Tuning a minibinder against a CheW-like protein

The starting design is a helical minibinder of 85 residues with no dependable predicted pose on its target, a CheW-like domain-containing protein from Desulfofervidus auxilii. All structures and binding outcomes here are computed rather than measured.

Target: MEEKQHFEETLLKEALSLRKGKIEEEKKTITEMIYFRLGKEYYAIRLKEAREISSRLPVYPVPGTESHILGVTNIRGEIIPVIDLKLRLDLGKTDLNESFYIIVIKAFEEPLAMAVDVVEDIVEVSEILPCDKGLLKGKIQIKEKVIGILDLKRVFYPDEE

Starting binder: MEPPSIERILELFSRARELLEEAAREAGDELPDIEQLAIVLVPLLIELGDMSIDEAIEYLKKELGIDEDKYRAFFELLRKVFEEQ

The two are predicted to dock like this:
């Protein structure tokens, strides 16, 4: 009644399957990221979360809004709210008299946008490190840069304490 | 007295889009970009900025650089829409 050889064969098949699954899972988790700079710090979102990137767009302040709401911008007749991501992350303020970029987000039903200092590059990453801290949901390392992956829901919709 | 959230801004945008569609139907054509921007901004300035319609119009002139004489009829229309209850 002892099936030691069959049991060992079953364990070997499971181990080989786990190795294949791990390899395939790693290959399937290649993710395109767009990363950008806020002061001296780097942040990213998934490329699929971005609709477009624009520069030299006027932003019209709306009095009475929270400080991290820069205002609204008009993109081809579409009026879109813009946040100051630098201020949202407590890294200072975006200077409306200097150059900045606007990233329009398509991750929500209504378009929203964020202002950043510089859009750096689009990269493919296969390893995302855990980070669930503040407004981040992960991080990546590219050479000497540590890049925080934003949780856009937390960024745009105020969290509970 | 909590500050307005993104959700409140989006609600006002939805209302402004309805106004834009109605104004375009009455004009029989697309409105100029500057008039479209003004129609969206006025509800925000009134509700979030705590402005009267006259204050909102002055804000638009200053921020958008609008020539009052060129847009006089448009500003009069805005006053009628937002002063009527």

The first trial swaps Leu48, in the binder's second helix, for lysine. How does Leu48Lys alter the interaction? Prediction: it weakens. The variant has no settled pose either, so no contacts explain the drop.

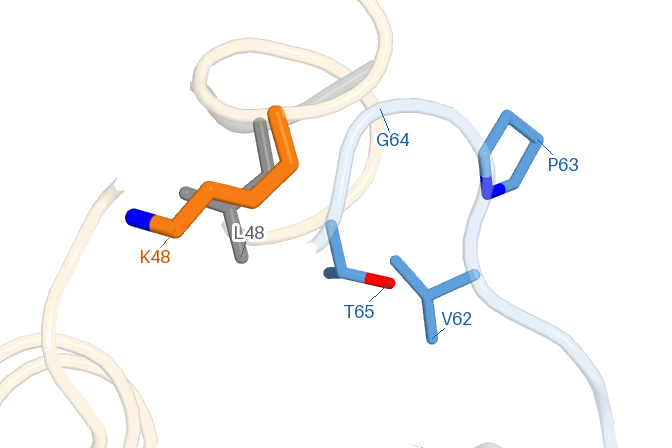
Leu48Lys with target Val62, Pro63 and Thr65, showing the old side chain in gray, the new in orange and target residues in blue. Only one of the repeated predictions is pictured each time, with dashes for its possible hydrogen bonds; a bond that most other predictions lack is treated as absent in the text.

Leu37 lies earlier in the same helix. What happens to binding with Leu37Lys? Prediction: it likely goes down. The binder's placement remains uncertain.

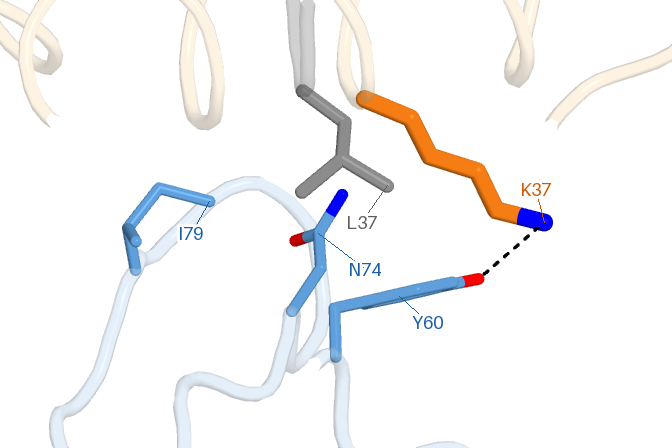
Leu37Lys with target Tyr60, Asn74 and Ile79.

Tyr59Ile removes an aromatic ring from the binder's third helix. Which way does binding move? Prediction: downward, with no reliable pose to suggest why.

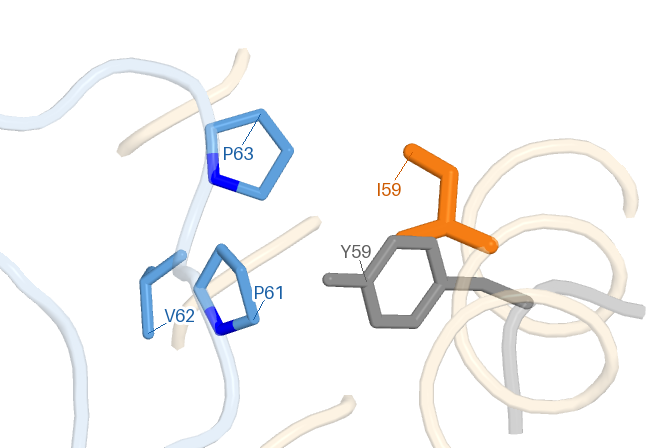
Tyr59Ile with target Pro61, Val62 and Pro63.

Leu10Ile+Leu44Glu reshapes a first-helix side chain and puts a negative charge on the second helix. How does it stack up against the running best? Prediction: behind it. The pose is unresolved, and the two effects cannot be separated.

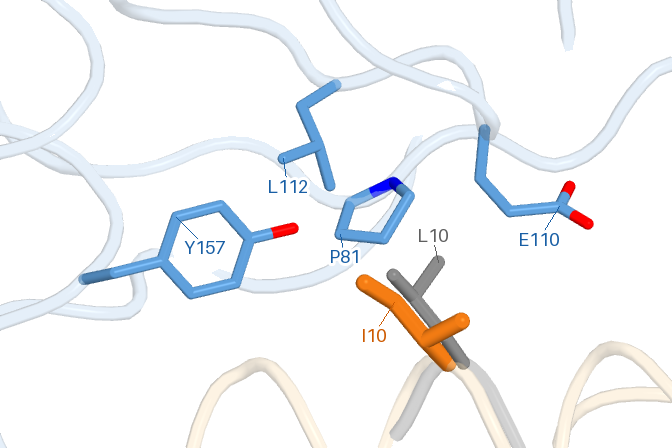
Leu10Ile with target Pro81, Glu110, Leu112 and Tyr157.

Arg17Tyr+Gly49Ile removes a charge from the first helix and adds bulk to the second. Does the binder stick better? Prediction: no, worse, and it still finds no clear seat on the target.

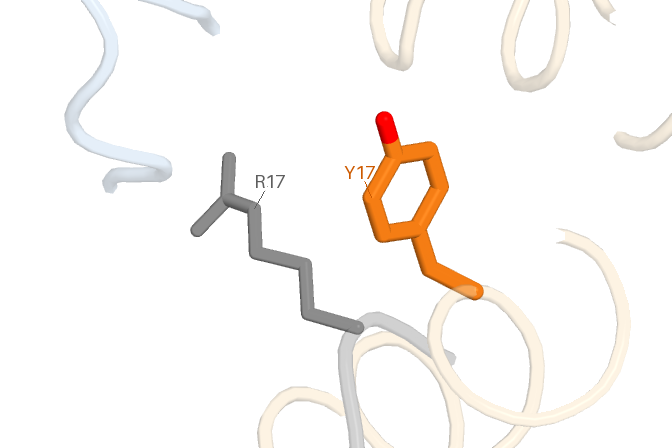
Arg17Tyr, with the old binder laid onto the new pose and no target residue near enough to draw.

Glu7Arg reverses a charge in the first helix. How does that change binding? Prediction: it boosts it greatly. A defined pose appears, with binder Arg7 lying against target Tyr157 and forming a salt bridge to target Glu160. Replacing a likely repulsion with an attraction probably helps anchor the helix. This variant becomes the running best.

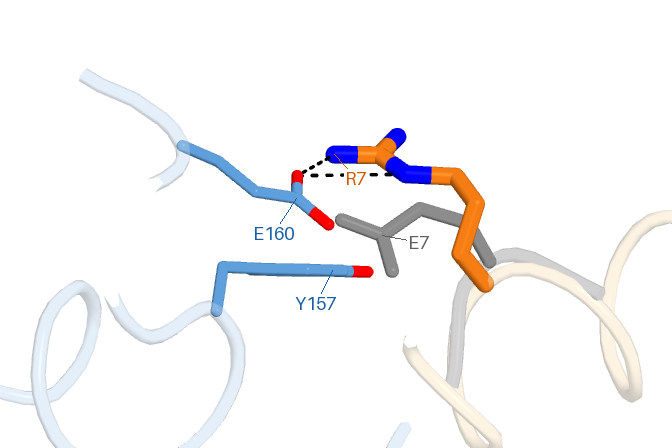
Glu7Arg with target Tyr157 and Glu160.

In this pose, binder Ile6 nestles among target Ile69, Ile83, Leu112 and Tyr157, while binder Leu44 meets target Val62. How does Ile6Phe+Leu44Tyr alter the interaction? Prediction: it is greatly diminished. The defined pose disappears. The rings may be too bulky for these sites, though either substitution could be responsible.

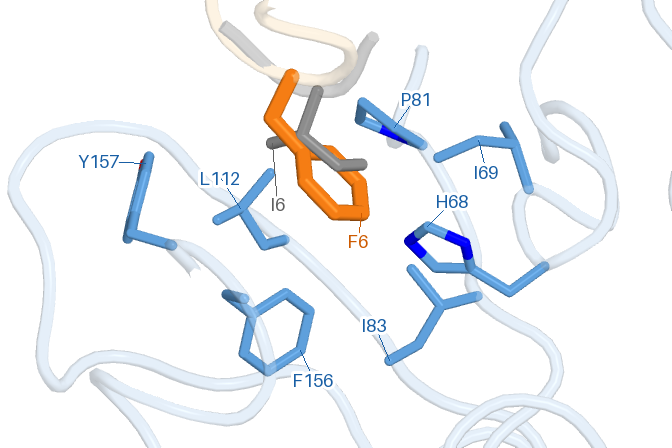
Ile6Phe with target Ile69, Pro81, Ile83, Leu112, Phe156 and Tyr157.

Pro4, in the binder's opening loop, just grazes target Glu160. What happens to binding with Pro4Val? Prediction: it likely falls. Val4 contacts target Thr65 and forms backbone hydrogen bonds with target Gly64 and Glu66; unlike proline, valine has an amide hydrogen to donate. However, binder Gly49 loses its backbone hydrogen bond to target Pro63, suggesting that the local gain disturbs the wider fit.

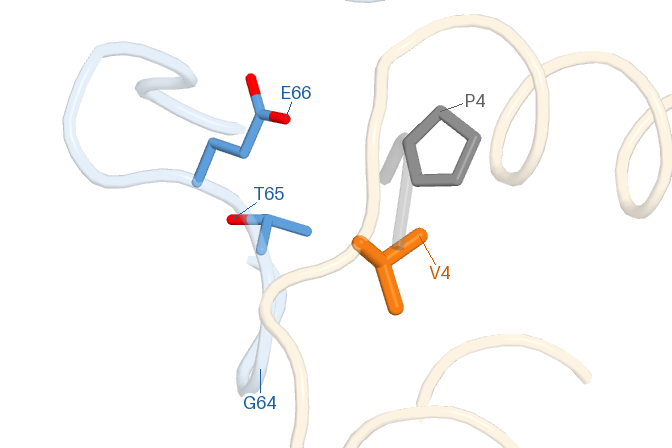
Pro4Val with target Gly64, Thr65 and Glu66, the old binder laid onto the new pose.

In the first helix, binder Ser5 touches target Thr65 and Ile69 and hydrogen-bonds to the backbone of Glu66. Binder Phe13 rests on target Val72, Ile79 and Pro81. Which way does binding move with Ser5Lys+Phe13Val? Prediction: sharply upward. Lys5 lies along target Thr65 and Glu66, its backbone bonding to the latter, while Val13 retains only Ile79. Binder Ile6 gains target Pro81, and binder Pro4 and Arg7 close against target Glu160.

Lysine may suit the acidic neighborhood, and the smaller valine may let the helix settle, but neither can be credited alone. Both join Arg7 in the running best.

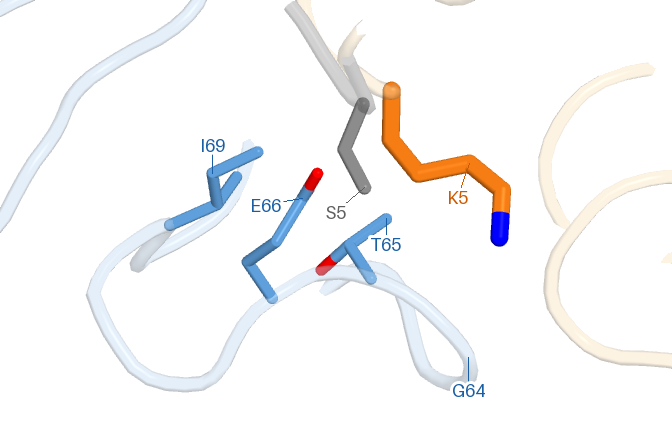
Ser5Lys with target Gly64, Thr65, Glu66 and Ile69.

Binder Ile6 now sits among target Pro81, Leu112, Phe156 and Tyr157. How does Ile6Met compare with the running best? Prediction: far behind. Methionine reaches target Ile69 but gives up Phe156, and the neighboring binder residues Pro4 and Lys5 lose contacts. This hydrophobic pocket seems to prefer a compact, branched side chain to a longer, flexible one.

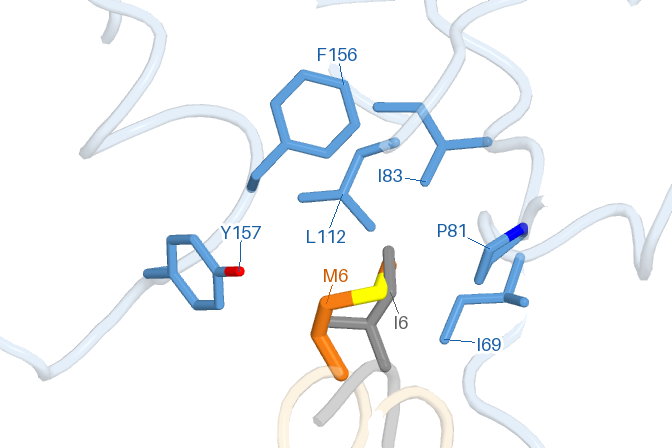
Ile6Met with target Ile69, Pro81, Leu112, Phe156 and Tyr157.

Binder Pro4 now rests against target Glu160. Does Pro4Val make this version stick better? Prediction: no, much worse. Val4 again bonds to the backbone of target Gly64 and Glu66, while binder Lys5 loses its hold on target Thr65 and Glu66. Once more, the new hydrogen bonds appear to come at the expense of existing contacts.

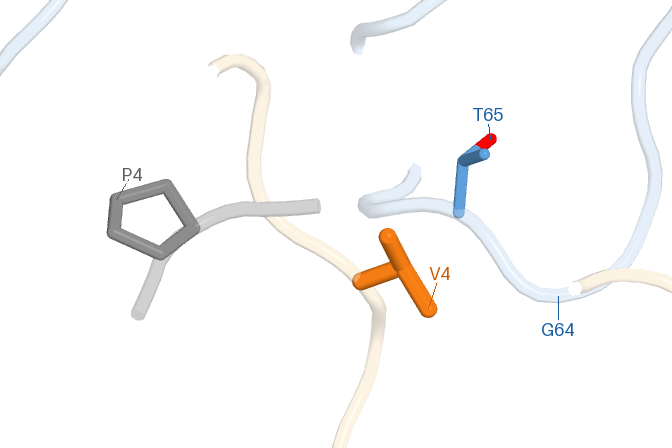
Pro4Val with target Gly64 and Thr65, the old binder laid onto the new pose.

Binder Leu37 lies against target Tyr60 and Ile79. How does Leu37Lys change binding in this setting? Prediction: it erodes it severely. Lysine keeps Tyr60 but loses Ile79, and binder Tyr59 slips off target Pro61. A charged tip is probably a poor match for this nonpolar patch.

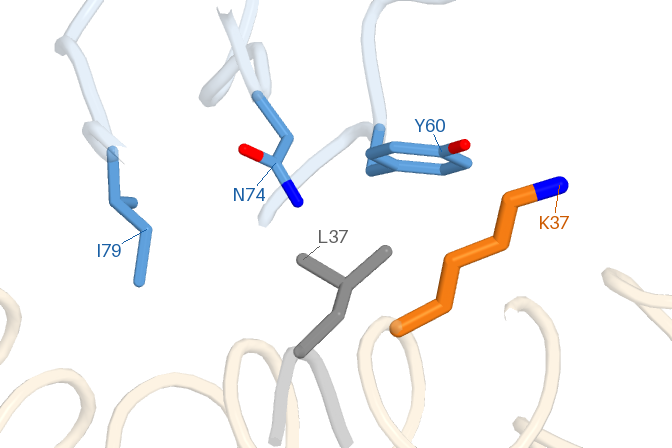
Leu37Lys with target Tyr60, Asn74 and Ile79.

Binder Arg17 only brushes target Gly77 and Glu78. How does Arg17Asn alter the interaction? Prediction: it weakens greatly. Asn17 makes glancing contact with target Ile79, and the distant binder residues Pro4 and Lys5 lose contacts, though others form. Arginine's light touch does not explain so large an effect; longer-range attraction to Glu78 is one possibility.

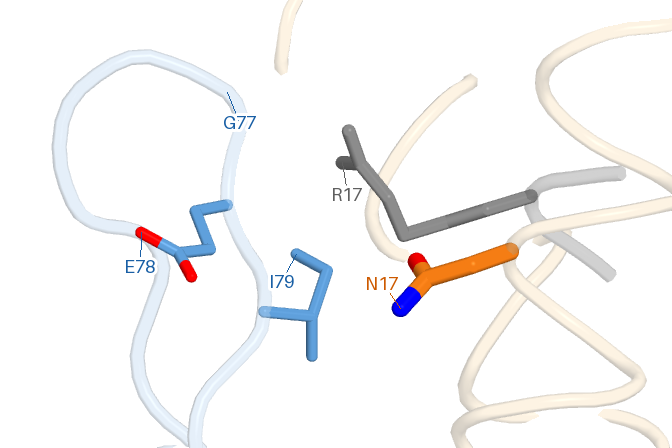
Arg17Asn with target Gly77, Glu78 and Ile79.

On the second helix, binder Leu37 spans target Tyr60 and Ile79, and binder Leu44 covers target Val62. What happens to binding with Leu37Val+Leu44Gln? Prediction: it likely drops steeply. Val37 trades Ile79 for target Asn74, Gln44 stays on Val62, and the backbone bond between binder Gly49 and target Pro63 breaks. Shorter reach at one position, added polarity at the other, or both may loosen the helix.

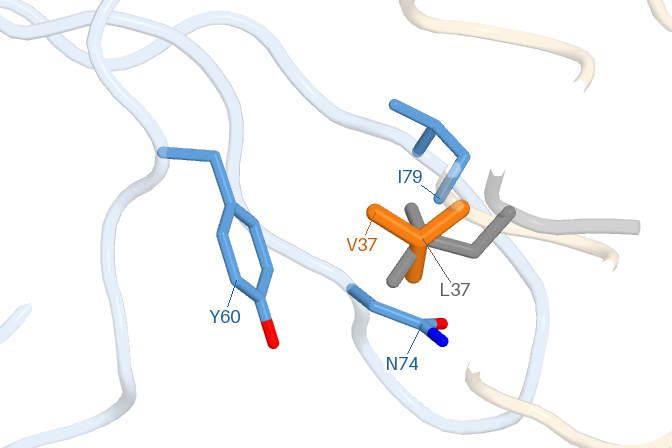
Leu37Val with target Tyr60, Asn74 and Ile79.

Binder Lys5 contacts target Thr65 and Glu66, while binder Arg7 holds target Tyr157 and Glu160. Which way does binding move when Lys5Ser+Arg7Glu restores both starting residues? Prediction: far downward. Ser5 scarcely reaches Glu66, and Glu7 keeps Tyr157 but has no salt bridge. Val13 alone cannot sustain the gains, which supports a role for positive charge at this end of the binder.

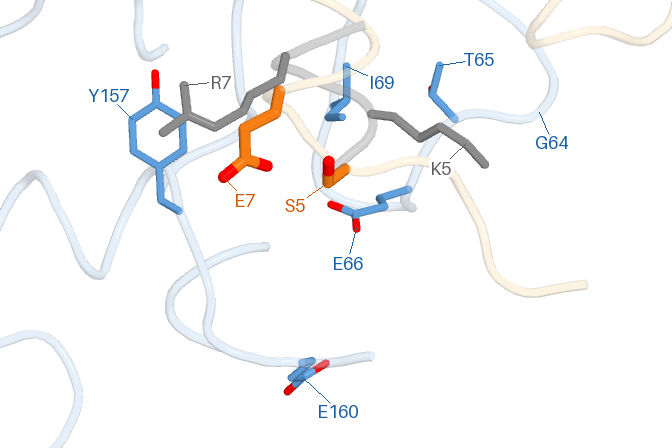
Lys5Ser+Arg7Glu with target Thr65, Glu66, Tyr157 and Glu160.

Binder Leu10 fits against target Pro81, Glu110 and Leu112. Binder Tyr59 touches target Pro61 and hydrogen-bonds to its backbone. How does Leu10Tyr+Tyr59Val stack up against the running best? Prediction: far behind. Tyr10 meets target Glu110 and Pro111, leaving Pro81 and Leu112, while Val59 makes no lasting contact. Lost hydrophobic packing and the missing hydroxyl could each contribute.

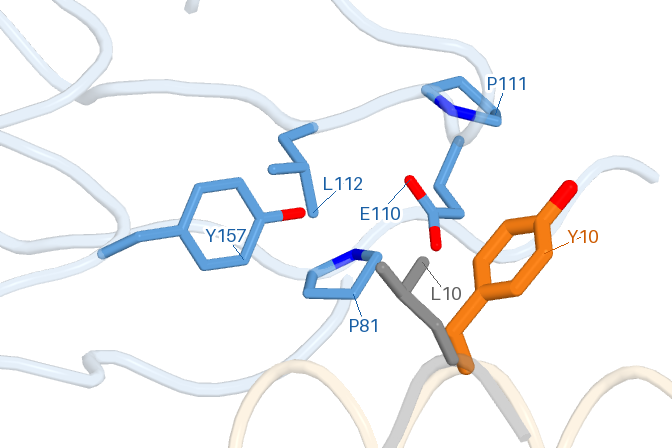
Leu10Tyr with target Pro81, Glu110, Pro111 and Leu112.

The best design overall is Ser5Lys+Glu7Arg+Phe13Val, which has a confidently modelled interface and is predicted to bind far better than the start.

Final binder: MEPPKIRRILELVSRARELLEEAAREAGDELPDIEQLAIVLVPLLIELGDMSIDEAIEYLKKELGIDEDKYRAFFELLRKVFEEQ

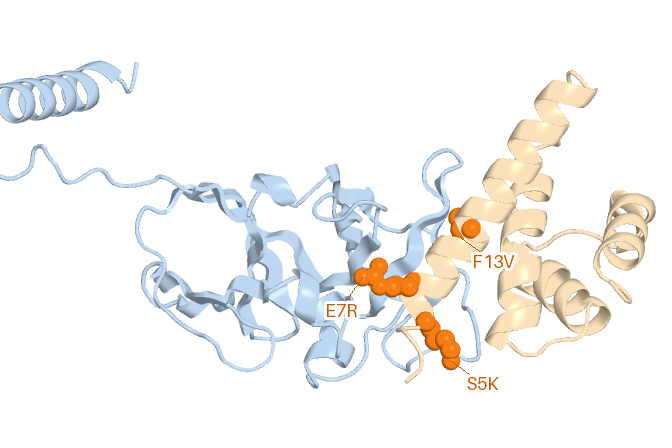
The final complex, with the target in pale blue, the binder in pale orange and side chains that differ from the start as orange spheres.

For this target, the predictions favor positive charge at the start of the binder's first helix. The clearest case is Arg7, paired with target Glu160. Lys5 beside target Glu66 is favored together with the small Val13 on target Ile79. Aliphatic side chains carry the hydrophobic center: binder Ile6, Ile9 and Leu10 gather around target Pro81, while binder Leu37, Val40, Leu41, Leu44 and Leu48 cover target Tyr60, Val62 and Ile79. Binder Gly49 and Tyr59 add hydrogen bonds to the target backbone at Pro63 and Pro61.

The predictions also favor keeping binder Pro4 and Arg17, despite their modest contacts. They argue against glutamate at binder position 7, methionine at 6 and lysine at 37 or 48. Less directly, since the evidence comes from paired substitutions, they discourage aromatic rings at 6 and 10 and polar side chains at 44.